Substitutions in a nanobody against a CENP-V/GFA domain-containing protein

Target, a CENP-V/GFA domain-containing protein from Gammaproteobacteria: MVNKYYGSCLCGRVSYEVSGDFDAFYLCHCSRCQKDTGSAHAANLFAKAGRLVWLKGEADVTHYQHPGSLHTKSFCQCCGSALPSFSESINCVVVPAGSLDTPIPVTPTAKIFVANCAAWSADLSNVPSFDALPGQAKRDPK

Starting nanobody, numbered sequentially rather than by an antibody scheme: DVQLQESGGGLVQAGGSLRLSCAASGSITSFTVIGWWRQAPGKEREFVARILNTGDISLADSVKGRFTISIDSAENTLALQMNRLKPEDTAVYYCFAVDGGGYWGQGTQVTVSS

Structure prediction before any mutation:
Amino acid sequence: MVNKYYGSCLCGRVSYEVSGDFDAFYLCHCSRCQKDTGSAHAANLFAKAGRLVWLKGEADVTHYQHPGSLHTKSFCQCCGSALPSFSESINCVVVPAGSLDTPIPVTPTAKIFVANCAAWSADLSNVPSFDALPGQAKRDPK
Amino acid sequence: DVQLQESGGGLVQAGGSLRLSCAASGSITSFTVIGWWRQAPGKEREFVARILNTGDISLADSVKGRFTISIDSAENTLALQMNRLKPEDTAVYYCFAVDGGGYWGQGTQVTVSS
């Protein structure tokens, strides 16, 4: 069965289709992924037999290869949003989970490189939750 | 922002037909993608059919030959004609569009009794 997934960048200049099945969903906590995203981890889906098609705005997609590493980043040059890439070295479409507009049919496979996680993100269980900004409806833990 | 409203769901006996409709707040022919997804009880939302702005149509294998997707430009609506319905087609059917970002309707229930 071949599924289709659709995603886009924040500004709407770029949209894409990924065809196939996701083999893995990793939350990577390495220092390069933290620097890349400005967050605790990068959340990526991996489609080994996947096919990536740019539906709109391919000319606005920028590809960055970090010197001396396998770390790469694809993003919209207008808004900076992370976008999919095809990795020839592993023959795999890599999809930033946050770029998808259609449901993700799998849960994260694993957290990886957690030995490198940022200290502030190691245990968030006691951080208060709100449905909107603080001072709005607070969500009680379940 | 795109607003999508589904209609045409209901209860139907196996072998019957239903026609779903999706009204959009923007010009439907300008969307990069427009289509239908469905979610059966206890299952994940799955692809049913879509039309690209190029006119290309794709349908899930499970509905090929039974379902037809189309745009009515005059009414600015997306349609899903569902024929030879089976109990396994029972689901909430969602309209989905890409116009810069992705947008979902609220869903319409389709129930196929045996």

All structures and outcomes here are computed predictions, plausible but not verified by measurement.

Step 1. L52Y/G101S changes the binder's Leu52 in CDR2, which grazes target Leu55, and Gly101 in CDR3, which lies at the edge of target Ser8 and Asp101. Predicted affinity is far lower, and the starting design stays. The variant cannot be placed reliably on the target, so neither substitution can be singled out.

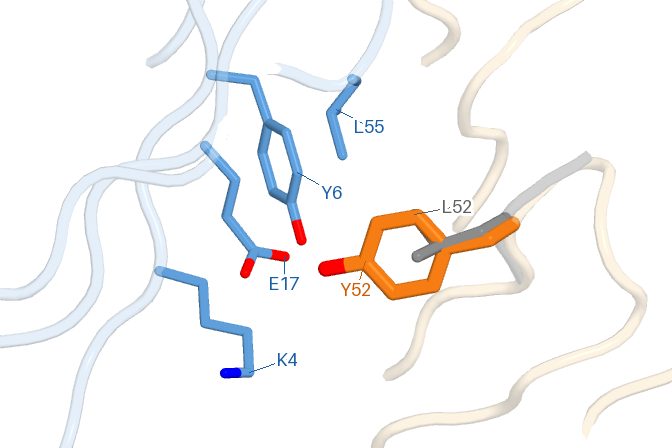
L52Y laid onto the earlier pose, with the old side chain gray, the new one orange, and target Lys4, Tyr6, Glu17 and Leu55 blue. These views use one predicted model apiece and draw its polar contacts as dashes; the text follows the consensus of the predictions, so the two can differ.

Step 2. G101L alone replaces the same glycine beside target Ser8 and Asp101. The variant ranks worse than the start and is dropped. Its binding position is uncertain; in this background, the loop may miss the flexibility of glycine.

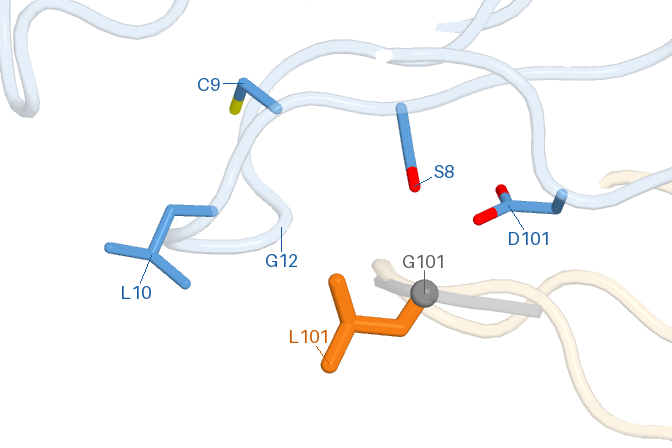
G101L near target Ser8, Leu10 and Asp101.

Step 3. R50S/G101L/G102A combines that leucine with two other substitutions. Binder Arg50 in CDR2 packs against and hydrogen-bonds to target Tyr6 and forms a salt bridge with Glu17, but sits near the like-charged Lys4. Binder Gly102 makes a backbone hydrogen bond to target Asp101. The trio is predicted to improve binding and becomes the best design so far. Ser50 keeps both interactions with Tyr6, Leu101 brushes target Leu10, and Ala102 rests against Asp101. Relief of charge repulsion may offset the lost salt bridge, though this step alone cannot divide the credit.

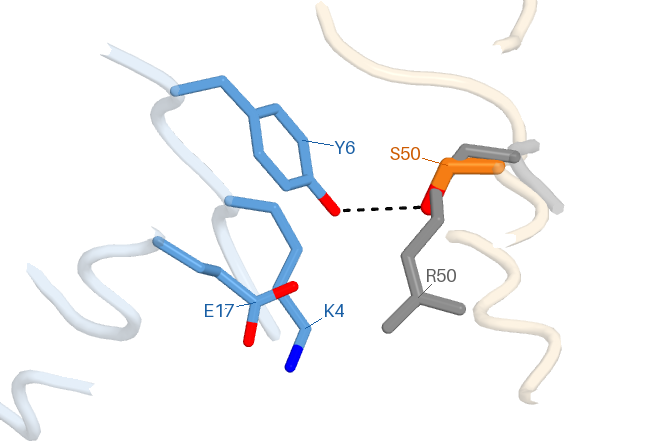
R50S with target Lys4, Tyr6 and Glu17.

Step 4. S58T/A102S alters binder Ser58, which lies against target Lys4, and Ala102, which contacts target Asp101. The modelled interaction gets much weaker, and neither is kept. No dependable complex emerges to show whether the added methyl at 58 or the added hydroxyl at 102 is responsible.

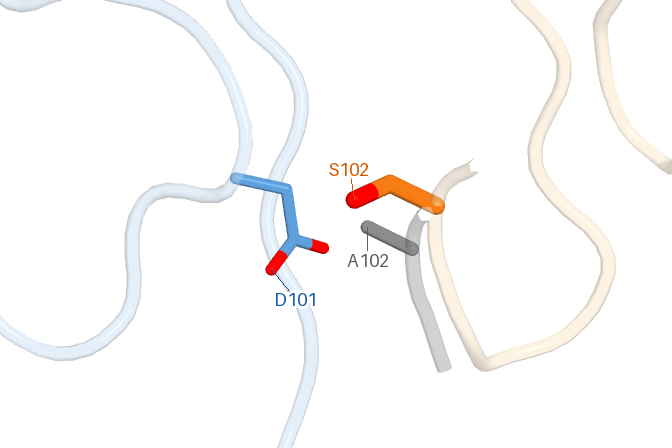
A102S beside target Asp101.

Step 5. S50R restores arginine where the binder's serine contacts target Tyr6, leaving Leu101 and Ala102 in place. It ranks far worse, so Ser50 stays. The new contacts are unresolved, but the reversal shows that serine matters with this version of CDR3. Perhaps a long, positive side chain is hard to accommodate near target Lys4 in this arrangement.

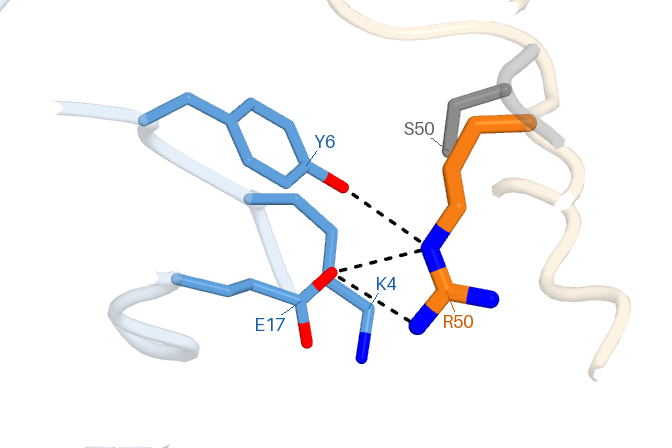
S50R with target Lys4, Tyr6 and Glu17.

Step 6. F96L/G100P changes two CDR3 residues: Phe96, packed against target Tyr6, Asp101 and Thr102, and Gly100, in faint contact with target Ser8, Cys9 and Gly12. The pair is predicted to impair binding severely and is discarded. The model finds no convincing placement. Loss of the aromatic ring or proline's constraint on the backbone could each be the cause.

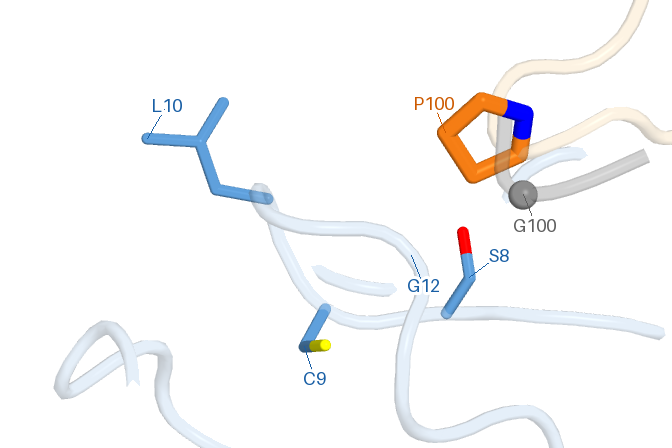
G100P near target Ser8, Cys9, Leu10 and Gly12.

Step 7. F96Q changes only the binder ring that meets target Tyr6, Asp101 and Thr102. Predicted affinity is much lower, and Phe96 is retained. Although the variant has no trustworthy pose, a flexible polar amide is probably a poor replacement for a flat, nonpolar surface against Tyr6.

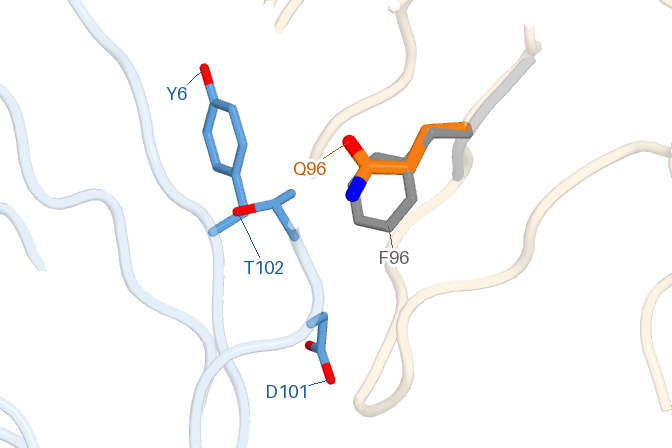
F96Q laid onto the earlier pose, with target Tyr6, Asp101 and Thr102.

Step 8. S58V/G100Y/L101I replaces the binder's Ser58 against target Lys4, Gly100 near target Ser8, Cys9 and Gly12, and Leu101 at the fringe of target Leu10. The combination ranks far below the best design so far and is set aside. It adds a large ring and two side chains that branch close to the backbone, but without a reliable complex any crowding is conjecture.

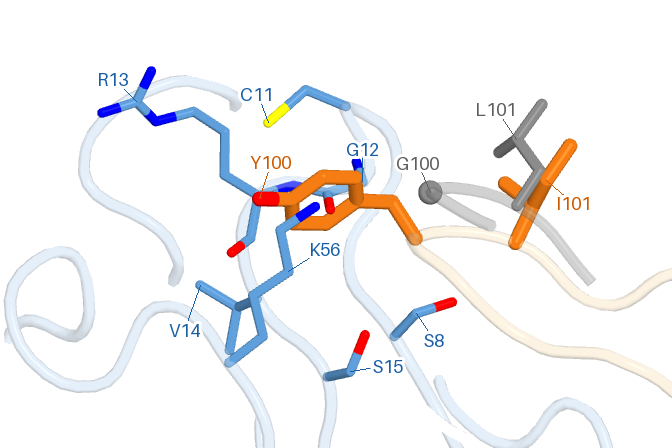
G100Y/L101I laid onto the earlier pose, near target Ser8, Gly12, Ser15 and Lys56.

Step 9. G100I alone puts a branched side chain where the binder's glycine skims target Ser8, Cys9 and Gly12. The modelled interaction weakens sharply, and Gly100 stays. No contacts can be assigned with confidence. The loop as it sits here may have little room for a side chain, or may need a backbone shape that isoleucine resists.

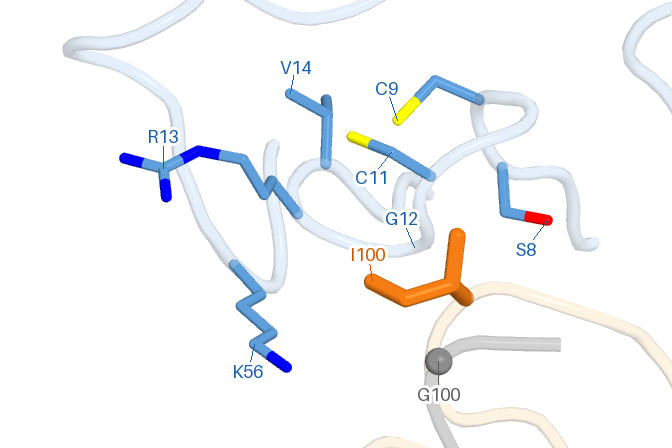
G100I laid onto the earlier pose, near target Ser8, Cys9 and Gly12.

Step 10. T32N/G100R changes binder Thr32 in CDR1, which leans on target Leu55, along with the same glycine. Predicted affinity falls steeply, leaving the step 3 design in place. The binding geometry is unclear, so the cost could come from poorer packing against Leu55, from the arginine, or from both.

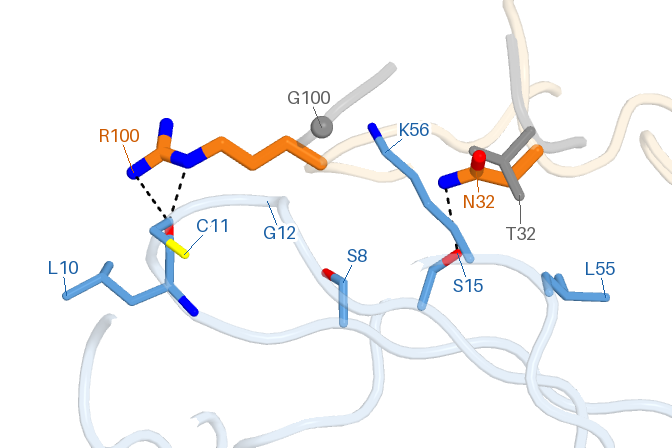
T32N/G100R with target Ser8, Gly12, Leu55 and Lys56.

Step 11. V98Y/G100R pairs that arginine with a substitution at binder Val98, which only just reaches target Ser15 and Asp101. The pair ranks better and is carried forward. Tyr98 lies against target Tyr6, Gly7 and Asp101 and hydrogen-bonds to Asp101 and the Gly7 backbone, while Arg100 rests on target Gly12. The nanobody shifts: its Arg45 and Phe47 gain backbone hydrogen bonds to target Asn3, and its Glu46 meets target Met1. In exchange, binder Trp37 leaves target Thr102, Arg45 leaves target Pro103, and Ser50 loses its hydrogen bond to Tyr6. Tyrosine's reach and hydroxyl plausibly support a pose with room for Arg100, but V98Y is never tested alone.

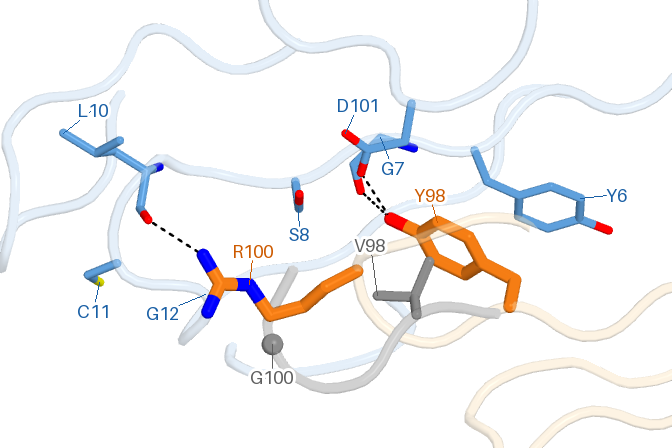
V98Y/G100R with target Tyr6, Gly7, Gly12 and Asp101.

Step 12. L52I exchanges binder Leu52, now packed against target Leu55, for its isomer. Predicted affinity is higher, making this the best design so far. Ile52 keeps the contact, binder Asn53 gains a hydrogen bond to the Leu55 backbone, and binder Thr32 gains one to target Lys56. The different branching probably lets CDR1 and CDR2 settle more closely on this strand.

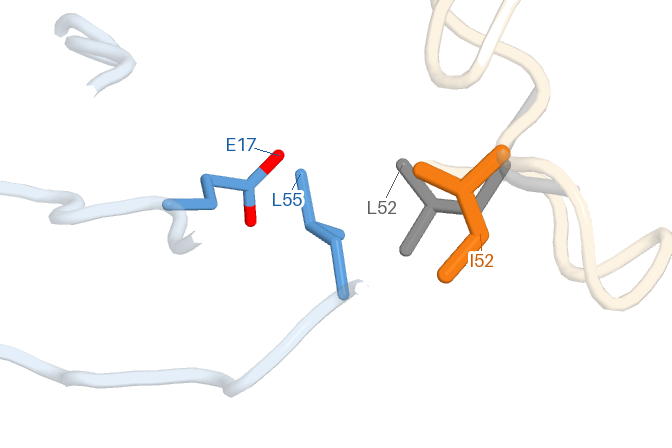
L52I with target Glu17 and Leu55.

Step 13. T32W replaces the binder threonine that touches target Leu55 and Lys56 and hydrogen-bonds to the latter. It is predicted to impair binding, and Thr32 stays. Trp32 contacts target Ser15 and Lys56, binder Val33 and Tyr98 reach Leu55, and Tyr98 hydrogen-bonds to Ser15. However, Lys56 loses both the threonine's hydrogen bond and a salt bridge with binder Asp99. The added contacts apparently do not repay the loss of these polar partners.

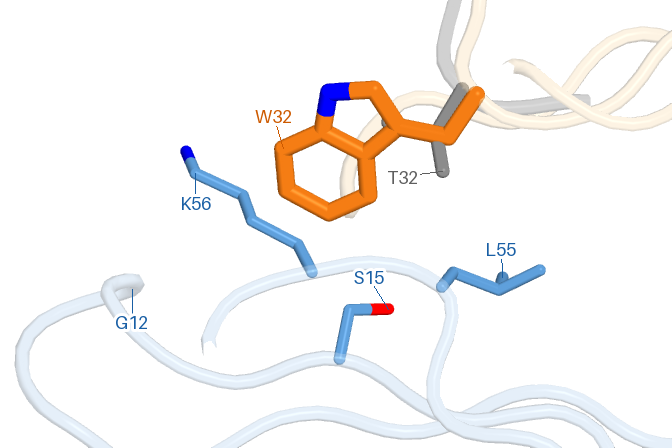
T32W with target Ser15, Leu55 and Lys56.

Step 14. T32E/N53W/F96N involves all three binder loops: Thr32 at target Leu55 and Lys56, Asn53 bonded to the Leu55 backbone, and Phe96 against target Tyr6 and Thr102. The variant ranks far worse and is dropped. It has no credible docked position. Losing Phe96 fits the results of steps 6 and 7, though the other substitutions may contribute.

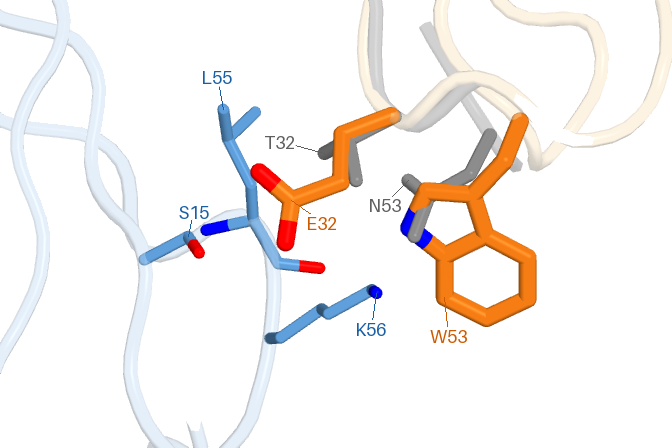
T32E/N53W laid onto the earlier pose, with target Ser15, Leu55 and Lys56.

Step 15. S50R/A102N changes two binder residues now in only marginal contact, Ser50 with target Lys4 and Tyr6, and Ala102 with target Asp101 and Thr102. The modelled interaction gets stronger, and both are kept. Arg50 forms a salt bridge with target Glu17 despite the nearby Lys4, and Asn102 hydrogen-bonds to the Asp101 backbone. Binder Trp37 now packs against Lys4 and binder Ser58 hydrogen-bonds to it, while the bonds to target Asn3 and the Phe96 contact with Thr102 disappear. The contrast with step 5 suggests that the value of Arg50 depends on its surroundings, whether the shifted pose, Asn102 or both.

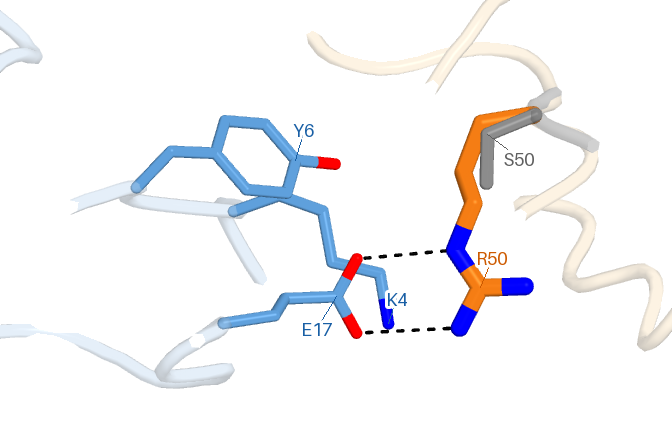
S50R among target Lys4, Tyr6 and Glu17.

The best design overall comes from step 15. It carries L52I/V98Y/G100R/G101L/G102N, ranks far better than the start and has a confidently predicted interface.

Final sequence: DVQLQESGGGLVQAGGSLRLSCAASGSITSFTVIGWWRQAPGKEREFVARIINTGDISLADSVKGRFTISIDSAENTLALQMNRLKPEDTAVYYCFAYDRLNYWGQGTQVTVSS

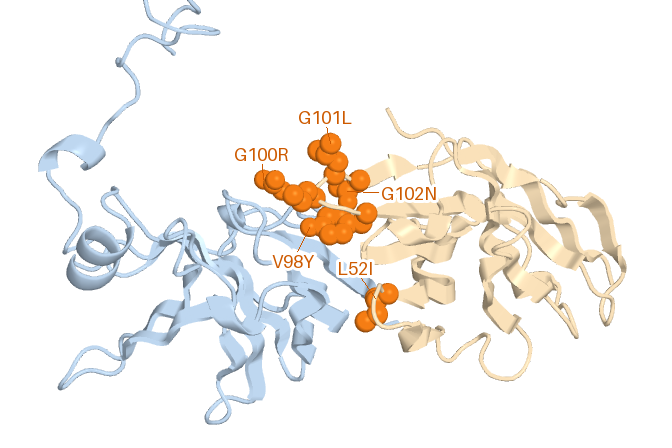
The final complex, with the target pale blue, the binder pale orange and side chains that differ from the start as orange spheres.

The predictions favor a binder that surrounds target Tyr6 with nonpolar and aromatic side chains, here Val33, Trp37, Phe96 and Tyr98. Around this core they favor polar groups that reach the target's backbone: Tyr98 to Gly7, Arg100 to Leu10, Asn102 to Asp101 and Asn53 to Leu55. Target Leu55 suits compact, branched neighbors such as binder Thr32 and Ile52, while target Lys4 is held by binder Trp37, Phe47 and Ser58. Salt bridges join binder Asp99 to target Lys56 and binder Arg50 to target Glu17.

The predictions argue against removing the ring at binder position 96, or adding bulk at 32 at the expense of the polar contacts to target Lys56. Binder Arg50, Arg100 and Leu101 each appear in both better and worse variants, so they are favored in this combination and should not be assumed to help on their own.